# Side-chain swaps in an antibody against pseudoazurin

The target is pseudoazurin from Alphaproteobacteria: MSHPITRRTALVTVAASALLAALPRQTLAATTHEIQMLNQHPDDRKLKMVFYPRIVVAEPGDTISFVATDKGHNSQSVDGMAPEGAEGWKGKINAAVEVTLDKPGFYGFQCAPHAAMGMVGLVIVKGEGMMDNLDAAKAVKQRGKAEGAWNDIWAEFEGMDLGA

The starting antibody Fv, numbered sequentially along each chain: VH: QVQLQESGPGLVKPSQTLSLTCSFSGFSLEDDAKSLGWIRQPSGKGLEWLAHIDWDDDKYYNPSLKSRLTISKDTSKNQVSLKITSVTAADTAVYFCARGIYNSGPDDDWGQGTLVTVSS VL: DIQMTQSTSSLSASVGDRVTITCRASQDIDDHVSWYQQKPGKAVKLLIYYTDVLESGVPSRFSGSGSGTDYTLTISSLQQEDFATYFCLQDYSSPLTFGQGTKLEIK

A model of the two together, with the target as the first chain:
Amino acid sequence: MSHPITRRTALVTVAASALLAALPRQTLAATTHEIQMLNQHPDDRKLKMVFYPRIVVAEPGDTISFVATDKGHNSQSVDGMAPEGAEGWKGKINAAVEVTLDKPGFYGFQCAPHAAMGMVGLVIVKGEGMMDNLDAAKAVKQRGKAEGAWNDIWAEFEGMDLGA
Amino acid sequence: QVQLQESGPGLVKPSQTLSLTCSFSGFSLEDDAKSLGWIRQPSGKGLEWLAHIDWDDDKYYNPSLKSRLTISKDTSKNQVSLKITSVTAADTAVYFCARGIYNSGPDDDWGQGTLVTVSS
Amino acid sequence: DIQMTQSTSSLSASVGDRVTITCRASQDIDDHVSWYQQKPGKAVKLLIYYTDVLESGVPSRFSGSGSGTDYTLTISSLQQEDFATYFCLQDYSSPLTFGQGTKLEIK
């Protein structure tokens, strides 16, 4: 969504110098991205213990809303898969989680009881410096079926044409 | 309503093959991503995991039983079976069928167990 | 293989008592512990999964705690129907292994 600043908006803020400094950078509302925690993928019954969708592309300031649709799951950060200085999260089993992500980069998440079964996912927050943590994120050691799931996630990301 | 029922021979002679069947209802292995398998308990002793089969048809066996085990499923009959070859008196136990214990999750269910005695 | 040790094989208690049963893993199992109740002639019943999550339909007097290698099942006020044998299970790594069991008896 484009939100050009008009000359009238600029003239109003210029007329009040302190107000110009306080003018919001964007006029668009931040987006909330829903991720369901499921026992079975809704479009492929052979995929069990999944986040849906498992990859989300977001803008800085967007919210990720993890929904406890099926019981027995949580959402938590994967250690080592976050931009430097970003706060992690660790939801309780059966609890919804909302997180607002401001720093560009790669944010890995997992269901702690089911990570070794491949229940993992990725948020990509676009923006300047987003590639800075990619190599570190890809280097994190994984257990069981998580290794293959992350290989698939990284391959899907590499097929995206996102510009940095 | 989930139900699990073990069926076995009761008495087996040493060196024979022990065959067990778990008949189940109220779920399918592909729904809810459940695994189903076998645990045994010798008299007065603890529980021992034997094998399980998951929704992807991957099979897992207790290595201490040295490949004497074969687990299989028949989805058309809602059954999971276990064979134990070359039985000895040490295989005398109550055998339980269980679903879900293999994933640190809810909705774990066990059958009531079936006694198998290995005796000549 | 990961060994699960329940150091107490038998425990005597009275109705109304607070009871604690412990389980120690031979290595860090990252909270992958479940607790089970076994009574003669009855199906084994799940009480707690993933260290501290109460299974649906299990009374709230049951709770779990722990981390790393040390895990605990607690019954806050023992009831007549709680006299049974209790097992822990780890599913962090194959083979799945149970503790030896703790039999809870009426004093």

All structures and binding outcomes here are computational predictions, not experimental measurements.

## 1. Heavy E30D and A33S, light Y49F

What comes of these swaps, given that heavy Glu30 hydrogen-bonds through backbone to target Gln40 and Lys48, heavy Ala33 rests against Lys48, and light Tyr49 hydrogen-bonds to target Asn94?

The model finds this design far more likely to bind than the start, making it the current lead. Asp30 only grazes Lys48, Ser33 stays against it, and Phe49, lacking a hydroxyl, leans on target Ile93. Light His32 gains contact with target Pro113. No single swap can take the credit.

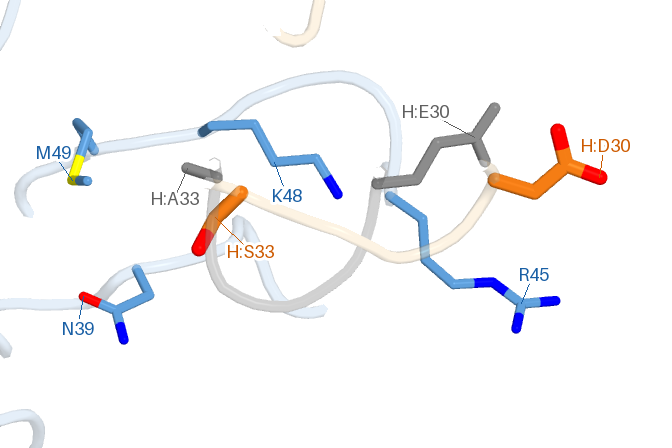
Heavy A33S and E30D near target Asn39, Arg45, Lys48 and Met49, with old side chains gray, new ones orange and target residues blue. Dashes in these pictures mark polar contacts in a single prediction; the text counts only contacts that most of the models share.

## 2. Heavy K59T

Does it matter if heavy Lys59, which has no steady target contact, becomes threonine?

Binding becomes more likely by the model, and the current lead takes on Thr59. It has no steady contact either, so contacts do not explain the gain. Removing a positive charge may suit a site rich in lysine and arginine.

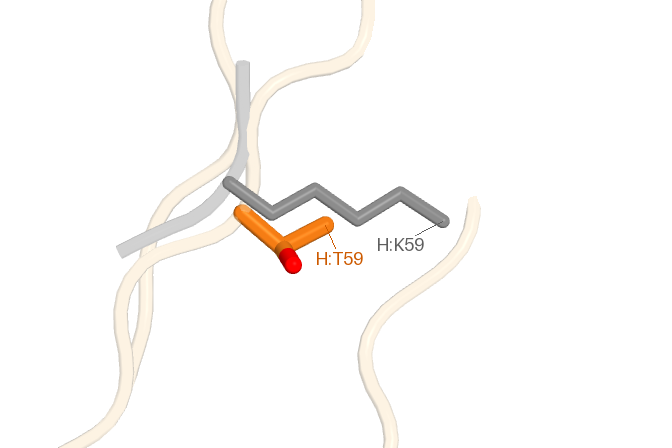
Heavy K59T, with no target residue close enough to draw.

## 3. Heavy D56E, light F49L and Y92S

Heavy Asp56 forms a salt bridge with target Lys145, light Phe49 lies against target Gly72 and Ile93, and light Tyr92 meets target Arg143 through close contact and a backbone hydrogen bond. How do a longer acid and smaller, nonaromatic side chains fare?

By the model, the variant is far less likely to bind, so the swaps are dropped. It cannot be placed reliably on the target. Lost ring surface or altered salt-bridge geometry could be responsible.

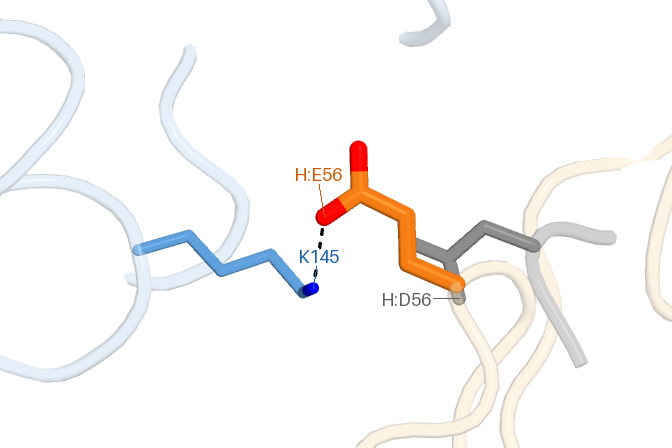
Heavy D56E beside target Lys145.

## 4. Light F49Y and Y92F

What if light Phe49, against target Gly72 and Ile93, regains its hydroxyl while light Tyr92, against target Arg143, loses its own?

This version is more likely to bind, by the model, and becomes the current lead. Tyr49 recovers the hydrogen bond to target Asn94, and light Ser56 gains one to target Lys71. Phe92 keeps both the close contact and the backbone bond with Arg143, suggesting that the hydroxyl there is dispensable. The added bonds may explain the gain, though neither swap is tested alone.

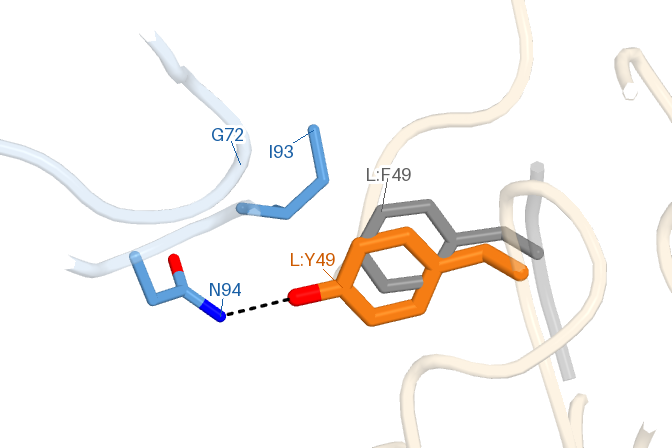
Light F49Y near target Gly72, Ile93 and Asn94.

## 5. Heavy D31A, S33G and N103S

Heavy Asp31 pairs with target Arg45 and bonds through backbone to Lys48. Heavy Ser33 touches target Asn39 and Lys48, while heavy Asn103 has a backbone bond to target His114 and rests on Met117. What does shrinking them do?

The modelled chance of binding falls sharply, and the current lead stands. Ser103 preserves its contacts, and heavy Asp30 picks up a backbone bond to Lys48, but Ala31 and Gly33 merely brush the target. The lost salt bridge and looser fit are plausible causes.

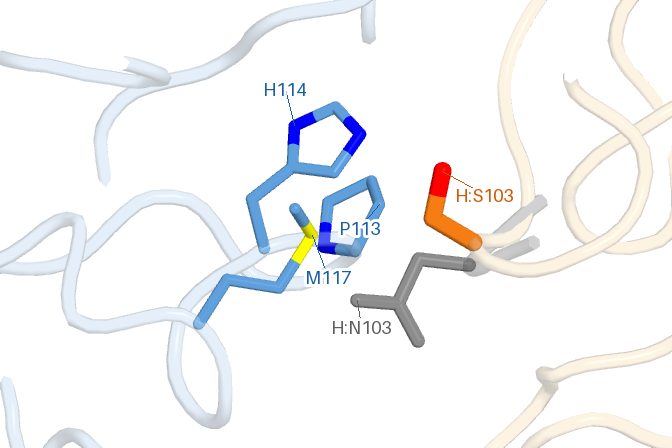
Heavy N103S near target Pro113, His114 and Met117.

## 6. Heavy D31W and W55Y

How does the design respond to tryptophan replacing heavy Asp31, the partner of target Arg45, and tyrosine replacing heavy Trp55, which lies against target Lys48 and Met117?

The model rates it less likely to bind, and neither swap is kept. Tyr55 retains those contacts and adds a hydrogen bond to the Met117 backbone. Trp31 rests on Arg45 but cannot form a salt bridge, which again suggests that the acid matters.

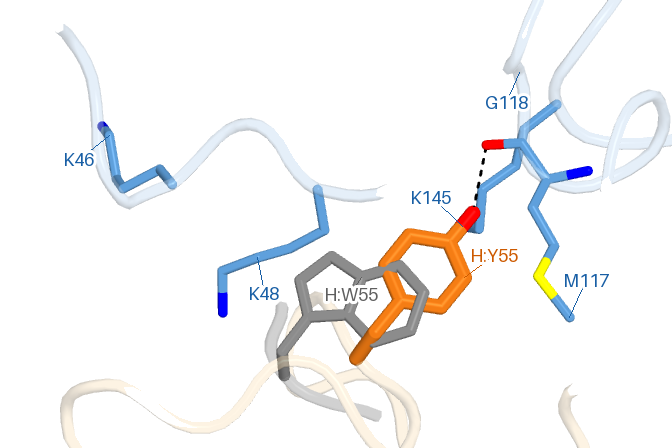
Heavy W55Y near target Lys48, Met117 and Lys145.

## 7. Light Y49V and Y50W

Light Tyr49 bonds to target Asn94, and light Tyr50 covers target Ile93, Ala112 and Pro113. What follows when the first shrinks and the second grows?

Binding is far less likely in the model, leaving the current lead in place. No dependable arrangement of the complex emerges. Valine cannot supply the hydrogen bond, and tryptophan may crowd the hydrophobic patch.

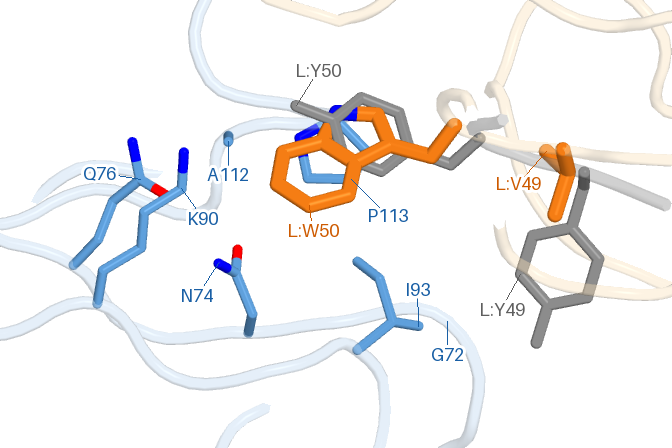
Light Y50W and Y49V near target Gly72, Ile93, Ala112 and Pro113.

## 8. Heavy Y102N, N103Y and S104R

Heavy Tyr102 grazes target Met117, heavy Asn103 engages target His114 and Met117, and heavy Ser104 touches target Pro113. What is the effect of reworking this stretch of CDR-H3?

The result is less likely to bind, by the model, and is set aside. Asn102 still grazes Met117, Tyr103 adds contact with target Met49, and Arg104 bonds to the Pro113 backbone. However, the antibody shifts, separating heavy Asp31, Asp54 and Trp55 from target Arg45, Lys145 and Met117, respectively. Those losses may outweigh the gains.

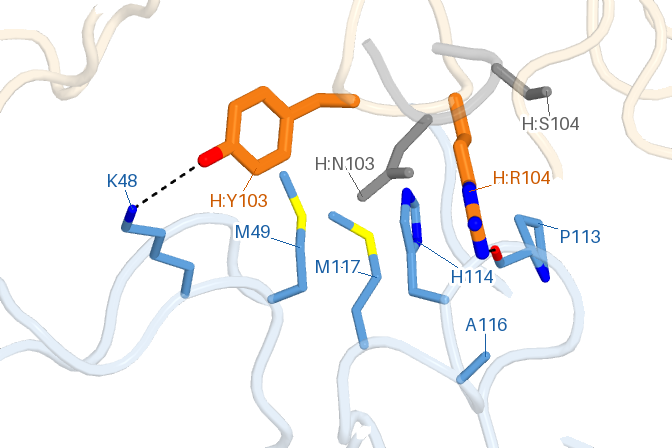
Heavy N103Y and S104R near target Met49, Pro113, His114 and Met117, with the old binder laid onto the new pose.

## 9. Light V53L

What happens when light Val53, which sits against target Ile93, lengthens to leucine?

This swap alone makes binding far less likely by the model, so valine stays. The antibody's position becomes uncertain. Both residues are hydrophobic, so shape is the probable issue: the spot seems to suit a compact, beta-branched side chain.

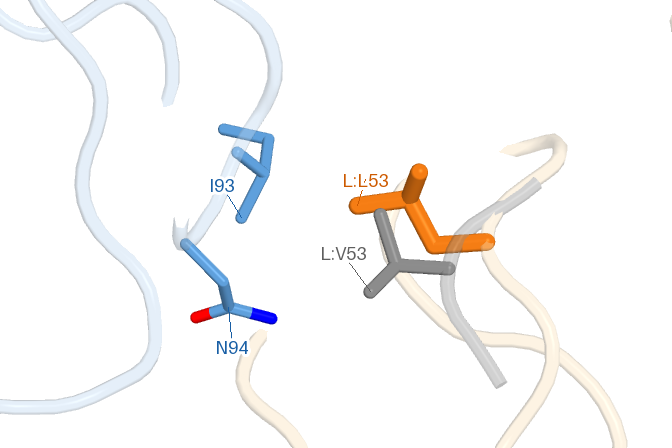
Light V53L near target Ile93 and Asn94.

## 10. Light T51A

Does it matter if light Thr51, with no steady target contact, becomes alanine?

The model judges the variant far less likely to bind, and threonine is retained. Ala51 has no steady contact either, leaving the drop unexplained by the interface. Threonine may support the loop carrying light Tyr50 and Val53.

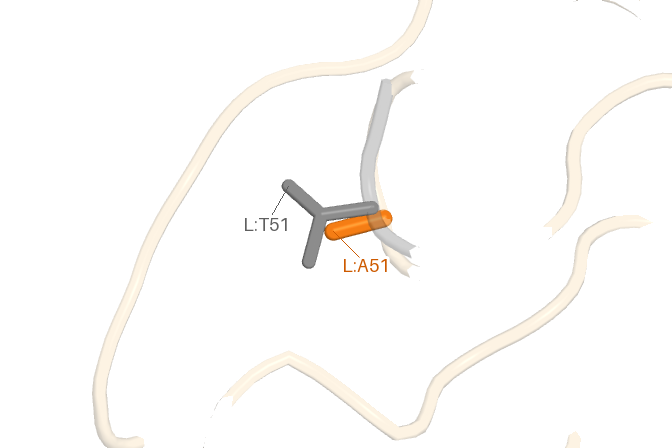
Light T51A, with no target residue close enough to draw.

## 11. Heavy S33H, light S56E

Heavy Ser33 touches target Asn39 and Lys48, and light Ser56 hydrogen-bonds to target Lys71. What do a ring and an acid bring?

By the model, binding is about as likely as before, and the current lead is unchanged. His33 touches Asn39 and bonds to target Gln40, while Glu56 forms a salt bridge with Lys71. The antibody shifts: heavy Asp54 trades target Lys145 for Lys48, heavy Trp55 leaves target Met117 for Gln40 and Arg45, and heavy Asp31 loses its salt bridge. Gains and losses seem to cancel.

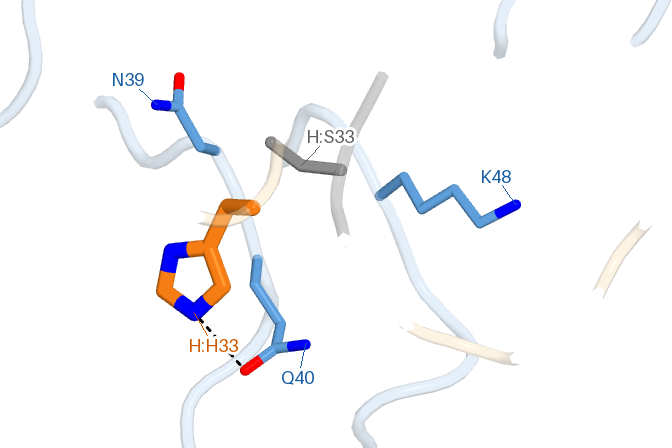
Heavy S33H near target Asn39, Gln40 and Lys48.

## 12. Heavy N103R and P106S

What comes of replacing both heavy Asn103, which engages target His114 and Met117, and heavy Pro106, which nestles against target Lys71 and Gly72?

The modelled likelihood of binding drops, so both swaps are discarded. Arg103 loses the backbone bond and only skims Met117, while Ser106 hardly reaches Lys71. The antibody shifts much as in step 11. Arginine may be too long here, and proline's rigidity may help shape the loop.

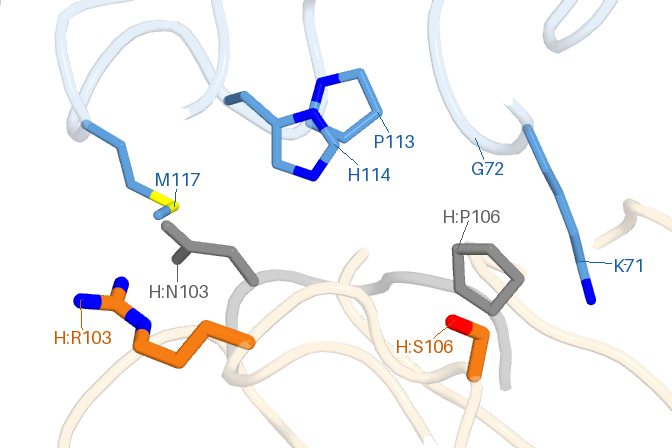
Heavy N103R and P106S near target Lys71, Gly72, His114 and Met117.

## 13. Heavy D32S and D54E

Heavy Asp32 brushes target Lys48, and heavy Asp54 pairs with target Lys145. What if the first loses its charge and the second lengthens?

The model finds the design neither clearly more nor less likely to bind, and the current lead holds. Ser32 has no steady contact, and Glu54 pairs with Lys48 instead. As the antibody shifts, heavy Asp31 and Asp56 lose their salt bridges, and heavy Trp55 moves from target Met117 to Gln40 and Arg45. The new contacts apparently compensate.

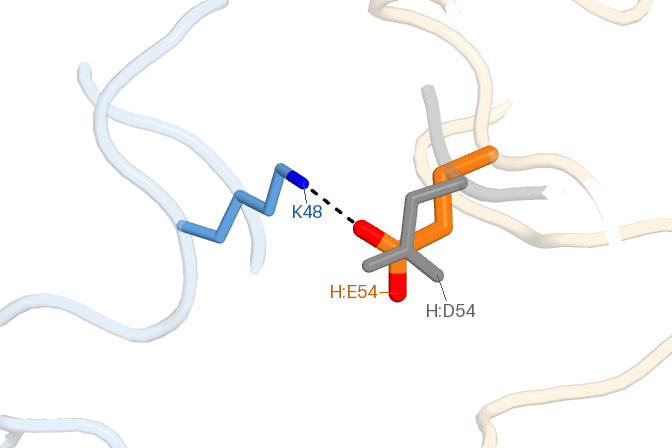
Heavy D54E beside target Lys48, with the old binder laid onto the new pose.

## 14. Heavy W55L, light Y50V

How do aliphatic side chains compare with heavy Trp55, against target Lys48 and Met117, and light Tyr50, over target Ile93, Ala112 and Pro113?

They leave the design far less likely to bind, by the model, and are not kept. Leu55 holds its contacts and adds target Met49, while Val50 loses Ala112. The broader rings probably cover these surfaces better, though the swaps' effects cannot be separated.

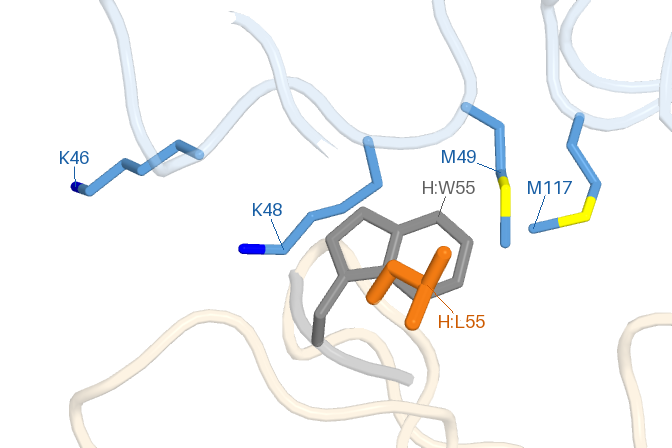
Heavy W55L near target Lys48, Met49 and Met117.

## What this target wants

The best design comes from step 4 and carries heavy E30D, A33S and K59T with light Y92F. By the model, it is far more likely to bind than the start, with a confidently predicted interface.

Its sequence: VH: QVQLQESGPGLVKPSQTLSLTCSFSGFSLDDDSKSLGWIRQPSGKGLEWLAHIDWDDDTYYNPSLKSRLTISKDTSKNQVSLKITSVTAADTAVYFCARGIYNSGPDDDWGQGTLVTVSS VL: DIQMTQSTSSLSASVGDRVTITCRASQDIDDHVSWYQQKPGKAVKLLIYYTDVLESGVPSRFSGSGSGTDYTLTISSLQQEDFATYFCLQDFSSPLTFGQGTKLEIK

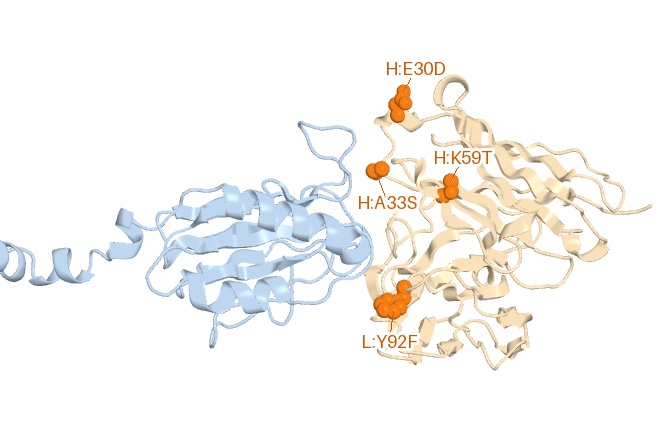
The final complex, with the target pale blue, the binder pale orange and side chains that differ from the start as orange spheres.

The predictions favor acids facing the target's positive charges: heavy Asp31 at Arg45, heavy Asp54, Asp56 and Asp58 at Lys145, and heavy Asp107 at Lys71. They also favor aromatic rings, with heavy Trp55 on target Lys48 and Met117, light Tyr50 over Ile93, Ala112 and Pro113, light Phe92 on Arg143, and light Tyr49 bonding to Asn94. Compact residues complete the fit: heavy Asn103, Ser104 and Pro106, and light Val53. Away from the contacts, threonine is preferred at heavy 59 and light 51.

The clearest swaps to avoid are light V53L and T51A, each predicted to be costly alone. Predictions for combined swaps also argue against removing the acid at heavy 31, replacing interface rings with nonaromatic side chains, or adding bulk at heavy 103 and 104.